Interviewer: A lysine juts from a helix of our target, a DUF86 domain-containing protein from Rhodospirillales, and meets two glutamates on a 94-residue minibinder.

The target sequence is: MTADRAYLEHIREAIRRVMEYTATGRDDFFTRTLLQDGVIRNLEIIGEATKKLSPELRSQHSDLPWKNMAALRDVLIHNYLGVDLAIVWDVVVHRLPDVDHRIAAILNASVEDPNAAP

The starting binder is: GEEDLEKLKEILELMKEFYERLSKEDKGKAKAIGYAIEMAEEVINGKIGPNAEENLKFMLKLALKDVKMAKKLKDPKARELRKQLYEKLKEAVQ

This is the structural model for those sequences.
Amino acid sequence: MTADRAYLEHIREAIRRVMEYTATGRDDFFTRTLLQDGVIRNLEIIGEATKKLSPELRSQHSDLPWKNMAALRDVLIHNYLGVDLAIVWDVVVHRLPDVDHRIAAILNASVEDPNAAP
Amino acid sequence: GEEDLEKLKEILELMKEFYERLSKEDKGKAKAIGYAIEMAEEVINGKIGPNAEENLKFMLKLALKDVKMAKKLKDPKARELRKQLYEKLKEAVQ
Repeated sequence: MTADRAYLEHIREAIRRVMEYTATGRDDFFTRTLLQDGVIRNLEIIGEATKKLSPELRSQHSDLPWKNMAALRDVLIHNYLGVDLAIVWDVVVHRLPDVDHRIAAILNASVEDPNAAP
Repeated sequence: GEEDLEKLKEILELMKEFYERLSKEDKGKAKAIGYAIEMAEEVINGKIGPNAEENLKFMLKLALKDVKMAKKLKDPKARELRKQLYEKLKEAVQ
């Protein structure tokens, strides 16, 4: 087990929370600050975990948008009062599901470590 | 096409010049612009992966947000560059 694995699992957990918080739909997300804050916080967690992934892992899976994920966190923390909810919603709907699927594939390869007991 | 690449090259040069000046006043507000510069250079130099255009467009949206939020610039040239870059980025992310 590596630090990269732990960070990937943290990313997946944060994505699951975002999906949960947005399950009631776009109108609810744009109306309820509790959901907005929860989603934004988890996007920050995702970006922070992404920055801690090894360069080797990121280069091995360069089809994943690692730079976009890290950049979003940097924008969110420095843009405290001016968050663009449309950008956030676009990420949730059009980007996170594919990211989660691809990270699951990375973790499945790692979980089948020959040294791991069933 | 070719017109889109020339527009991206123009945006890249504006971002580089603005990034240099913005970083002197507030390094923290230049982060998305820095990422956008790197990604734009990769696309111009031939990075054409299946998601390259989509990823670049998203990064330009983030850079546009940085440009929009950089309102209290002391450098008059930086203020001029901000106005030009804002217009170009807004068009590019349409």

What kind of evidence do we have about that lysine, K67, and the site around it?

Designer: Every structure and every effect on binding here comes from calculation, with no measurement behind it.

Interviewer: Take the binder mutation G49H. The glycine sits in a loop and has no steady contact with the target.

Designer: It gives a predicted loss against the parent, meaning the best design so far, here the starting binder. No reliable bound arrangement emerges, and the contacts don't explain why. The loop may need glycine's backbone freedom.

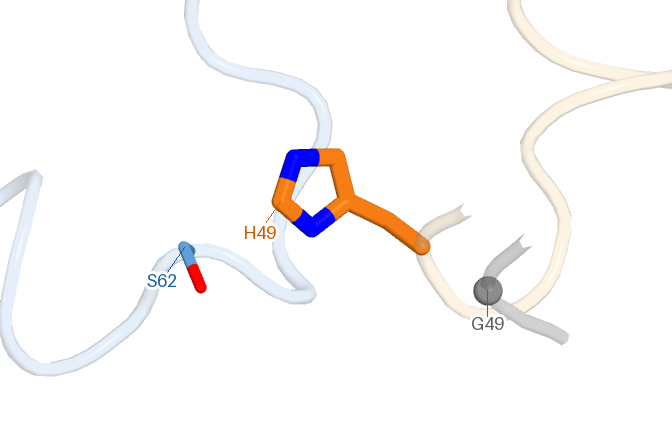
G49H overlaid on the parent's pose near target S62, with the old side chain gray, the new one orange and target residues blue. These views use one predicted model apiece and draw its polar contacts as dashes; only those that persist from model to model count as bonds in the text.

Interviewer: M59, on the binder's third helix, rests against target N68 and A71. What about M59D?

Designer: That is expected to hurt badly, and the binder's placement becomes uncertain. Aspartate probably leaves a gap and puts a charge where water cannot easily reach it.

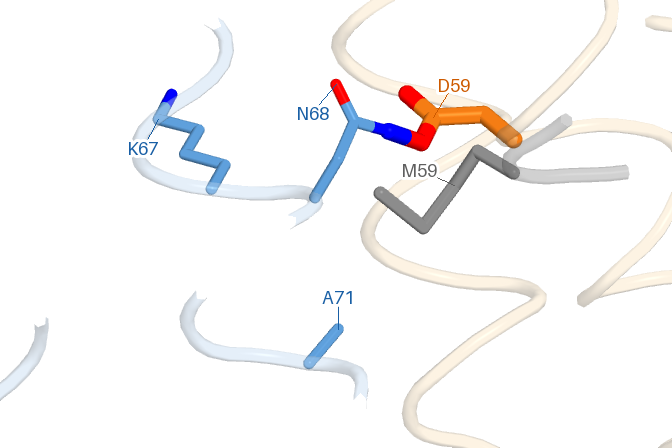
M59D beside target K67, N68 and A71.

Interviewer: On the second helix, E38 forms a salt bridge with target K67. How does E38D fare?

Designer: It is expected to reduce affinity, and the complex is no longer modelled with confidence. Aspartate keeps the charge but is one carbon shorter, so reach seems to matter.

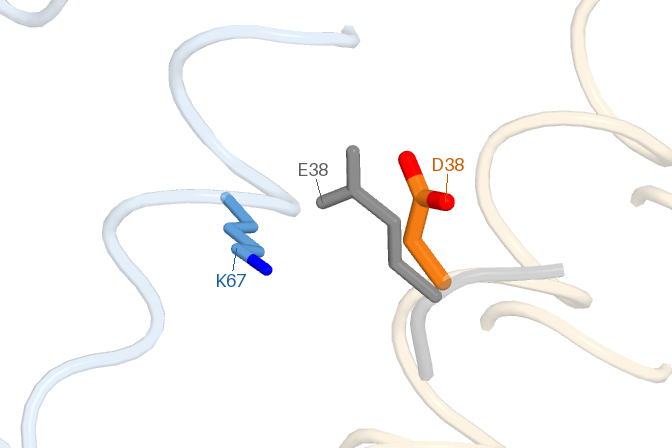
E38D with target K67.

Interviewer: F58L changes a third-helix ring that lies against target N68, I87, V91 and R95.

Designer: The predicted loss is large, with no dependable pose. Leucine is still hydrophobic, but presumably cannot cover that patch as a broad, flat ring does.

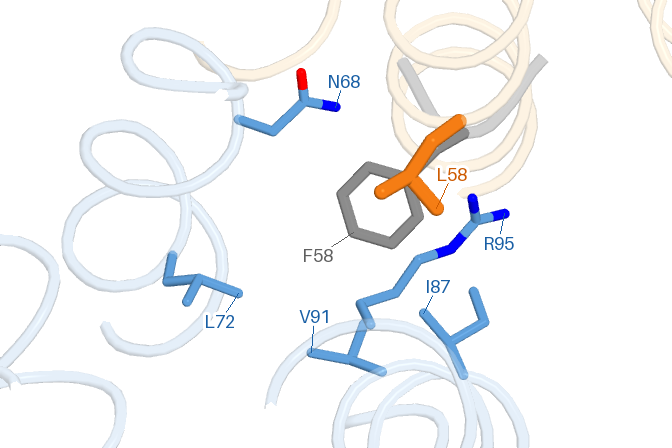
F58L among target N68, L72, I87, V91 and R95.

Interviewer: E42 makes the binder's other salt bridge to K67. What happens with E42Y?

Designer: A large predicted loss, and the docking is unresolved. Tyrosine removes a negative charge and adds bulk, and either could be responsible.

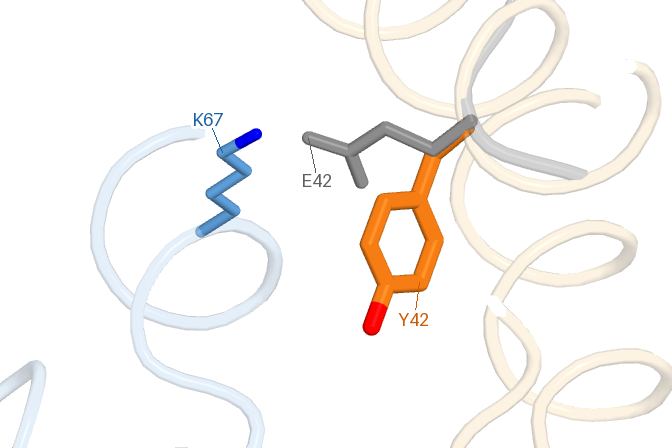
E42Y overlaid on the parent's pose, with target K67.

Interviewer: Binder K65, on the third helix, hydrogen-bonds to the backbone of target G82 and leans on D84. And K65H?

Designer: That brings a large predicted gain, and this design becomes the parent. H65 settles against target V75 and N79, while binder Y35 picks up target A70. A compact ring probably fits this junction of helix and loop better than a flexible lysine.

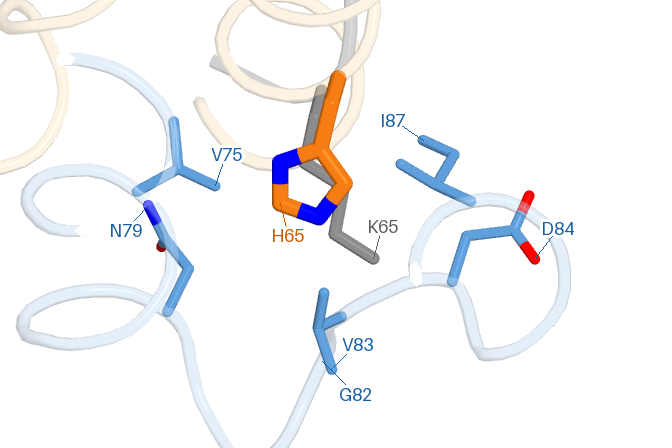
K65H with target V75, N79, G82, V83, D84 and I87.

Interviewer: In this parent, M59 touches target K67, N68 and A71. What does M59R do?

Designer: It is expected to reduce affinity sharply, leaving no trustworthy placement. With both charges disfavored here, the position appears to want a nonpolar side chain.

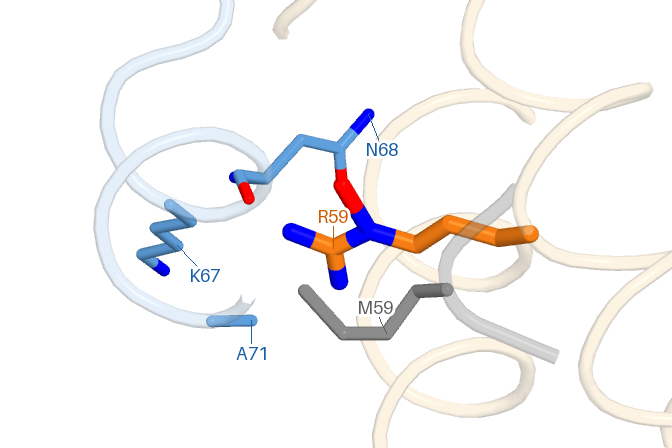
M59R beside target K67, N68 and A71.

Interviewer: D66, also on the third helix, only grazes target V75 and N79. How about D66K?

Designer: The mutation is expected to hurt greatly, and the binding mode is uncertain. Such light contacts don't account for that, though the reversed charge or extra length may contribute.

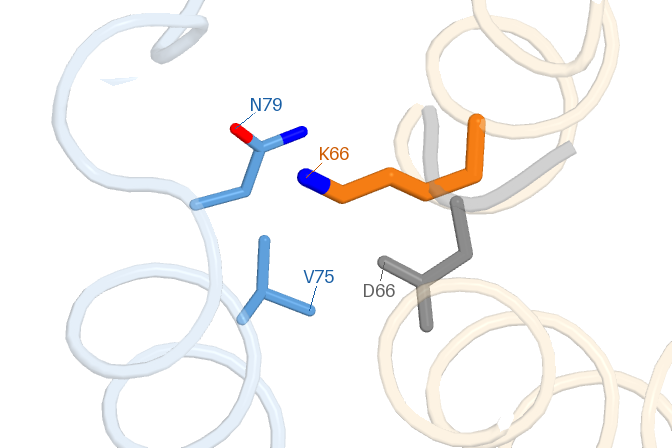
D66K near target V75 and N79.

Interviewer: M39S alters a second-helix methionine that lies along target K67.

Designer: Here the predicted loss is large. S39 has no lasting target contact, and the interface shifts: binder Y35 loses A70, L62 gains I87, and H65 trades V75 for D84. Methionine likely supports the hydrocarbon stem of K67, which serine cannot reach.

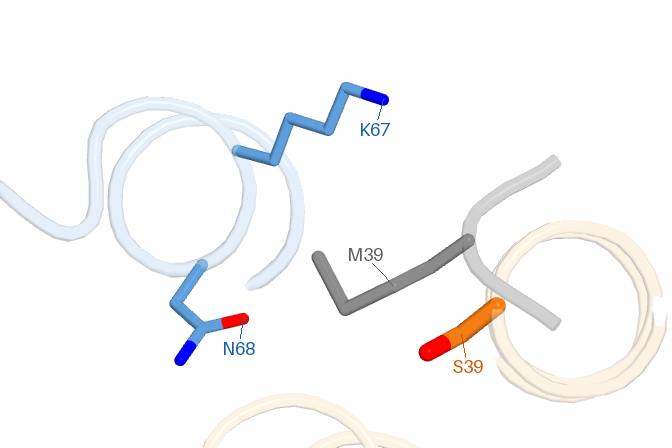
M39S with target K67 and N68.

Interviewer: N55, on the third helix, has a backbone hydrogen bond with target N68. What follows from N55M?

Designer: A steep predicted loss. M55 reaches target P65, and binder L62 and H65 gain contacts, but the E38 salt bridge goes, along with M59's contact with K67 and Y35's with A70. The new packing seems to come at the expense of the grip around K67.

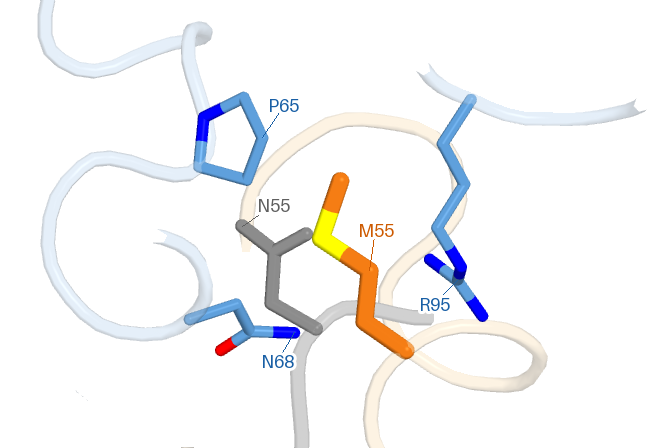
N55M with target P65, N68 and R95.

Interviewer: Binder L62 nestles against target A71, L72 and V75. What is predicted for L62Y?

Designer: It is expected to hurt severely, with no convincing bound structure. That nonpolar patch probably lacks room for a larger ring tipped with a hydroxyl.

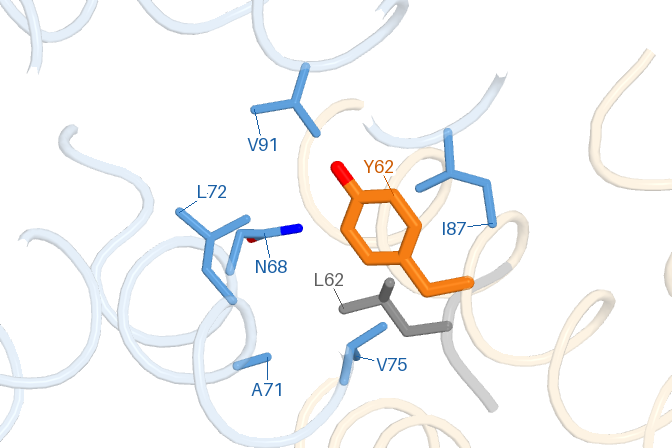
L62Y among target N68, A71, L72, V75, I87 and V91.

Interviewer: On the second helix, K31 now rests on target D74. How does K31S compare?

Designer: It is expected to enhance affinity, so it joins K65H in the parent. S31 both touches D74 and hydrogen-bonds to it, while binder Y35 gives up D74 and gains K67. A short, well-placed hydroxyl may serve better than a mobile positive charge, even beside an aspartate.

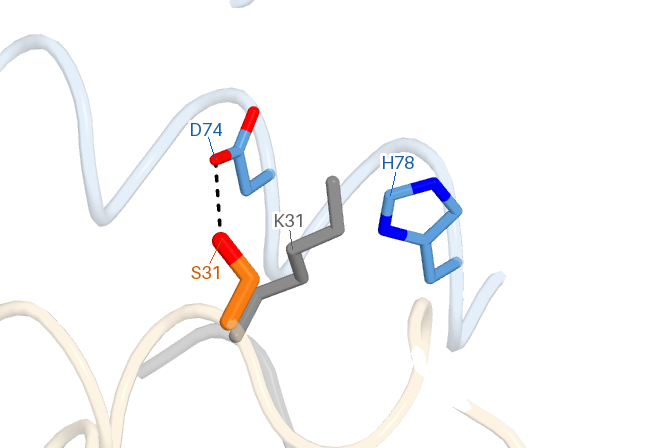
K31S with target D74 and H78.

Interviewer: Back to E38 and its salt bridge with target K67, this time with E38Y.

Designer: The result is a large predicted loss and an unsettled pose. Taken with E38D, it suggests that the position needs both glutamate's charge and its length.

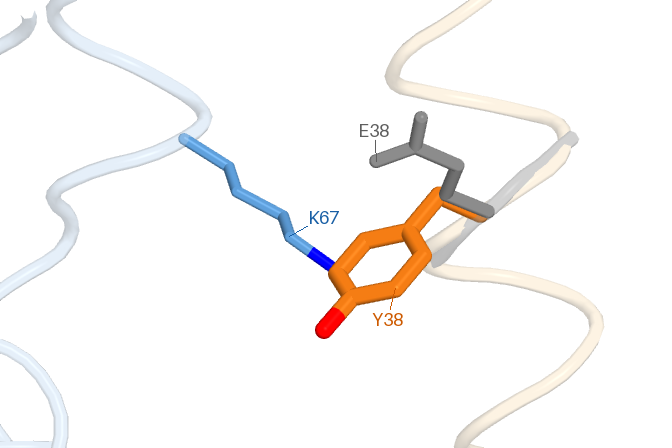
E38Y overlaid on the parent's pose, with target K67.

Interviewer: Binder Y35 now spans target K67, A70 and A71. What about Y35V?

Designer: That is expected to reduce affinity greatly, and the binder cannot be placed reliably. Valine is probably too short to cover the shallow surface over two alanines, and it is less suited to a helix.

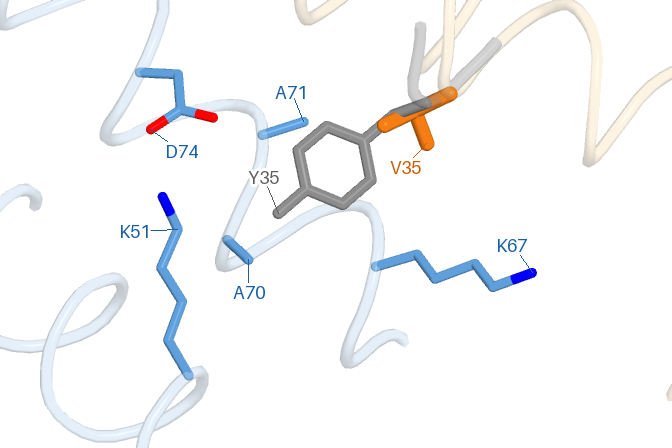
Y35V with target K51, K67, A70, A71 and D74.

Interviewer: F58 still contacts target N68, I87, V91 and R95. How does the F58N design do?

Designer: It shows a heavy predicted loss, without a clear binding mode. A small polar amide is likely a poor partner for the target's isoleucine and valine.

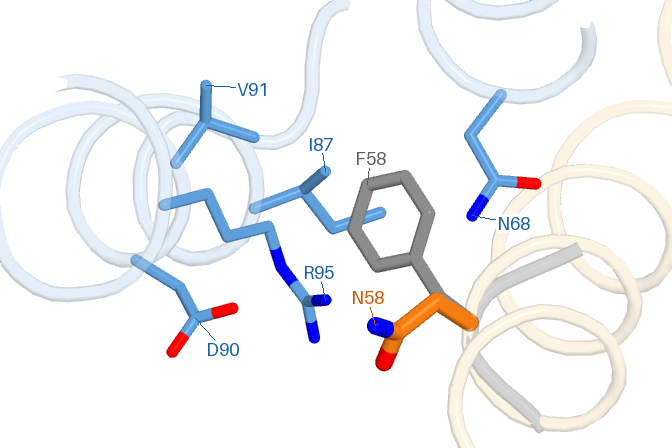
F58N overlaid on the parent's pose, with target N68, I87, D90, V91 and R95.

Interviewer: A32, on the second helix, just brushes target V75. And A32V?

Designer: This mutation is expected to help, and it is carried into the parent. V32 presses against D74 and V75, plausibly filling a small gap. Binder D66 gains a hydrogen bond to target H78, H65 bonds to the backbone of D84 in place of G82, and S31 loses its packing on D74 but keeps its hydrogen bond.

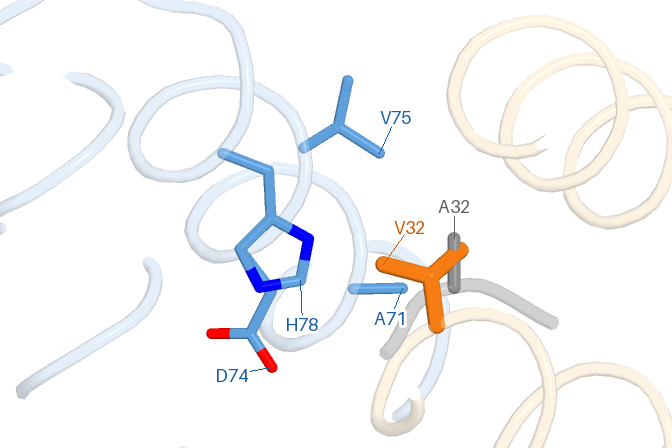
A32V with target A71, D74, V75 and H78.

Interviewer: What if F58Q replaces the ring facing target N68, I87, V91 and R95?

Designer: It is expected to hurt a great deal, and the pose is again in doubt. Leucine, asparagine and glutamine all fall far short, which points to a need for aromatic size and shape as well as hydrophobicity.

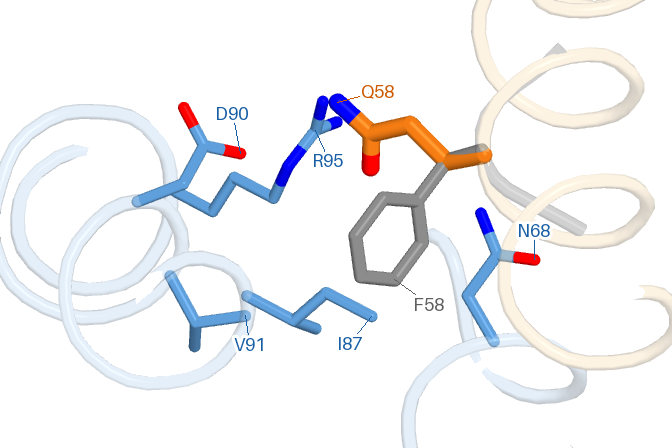
F58Q overlaid on the parent's pose, with target N68, I87, D90, V91 and R95.

Interviewer: S31M swaps the serine that hydrogen-bonds to target D74.

Designer: That gives a large predicted loss, so serine stays. M31 only skims target K51 and D74, and the hydrogen bonds from binder H65 to D84 and D66 to H78 disappear. Serine outranks both lysine and methionine, suggesting a preference for something small and polar.

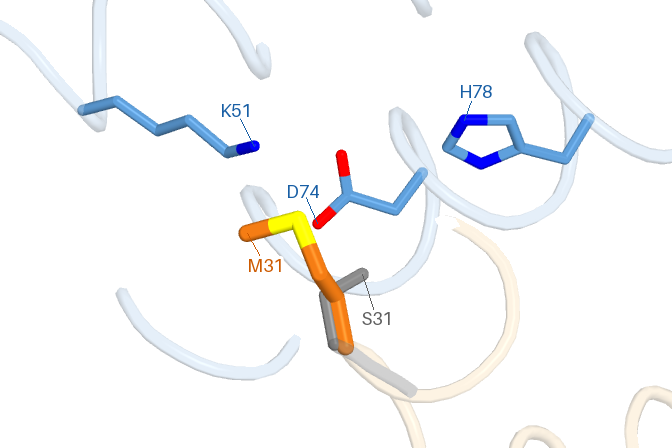
S31M with target K51, D74 and H78.

Interviewer: Which design ranks highest overall?

Designer: K31S+A32V+K65H, a large predicted gain over the start, with a confidently modelled interface. Its sequence is: GEEDLEKLKEILELMKEFYERLSKEDKGKASVIGYAIEMAEEVINGKIGPNAEENLKFMLKLALHDVKMAKKLKDPKARELRKQLYEKLKEAVQ

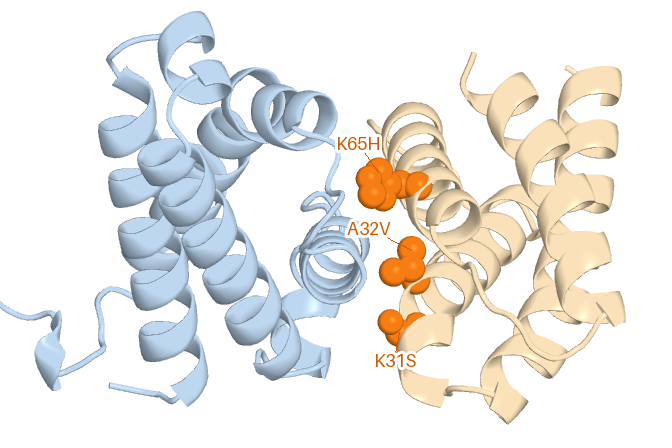
The whole final complex, with the target pale blue, the binder pale orange and the side chains of K31S+A32V+K65H as orange spheres.

Interviewer: So what does this target want from a binder?

Designer: The predictions favor two helices presenting a closely fitted, largely nonpolar center. That means phenylalanine at binder position 58 against target I87 and V91, methionine at 59 and leucine at 62 around A71, and tyrosine at 35 over A70 and A71. Around target K67 they favor methionine at 39 and glutamates at 38 and 42. In the final model, E42 makes the salt bridge while E38 lies against the lysine.

Toward the other end, they favor a small hydrogen-bond donor at 31 for target D74, a modest hydrophobic group at 32 for V75, and histidine at 65 beside the target's loop. They also favor keeping binder D66, which ends up hydrogen-bonded to H78 and N79, along with N55 and the loop's G49.

The changes to avoid, on these predictions, are a charge at 59, lysine at 66, smaller side chains at 35, 38, 39 or 58, methionine at 31 or 55, and tyrosine at 38, 42 or 62.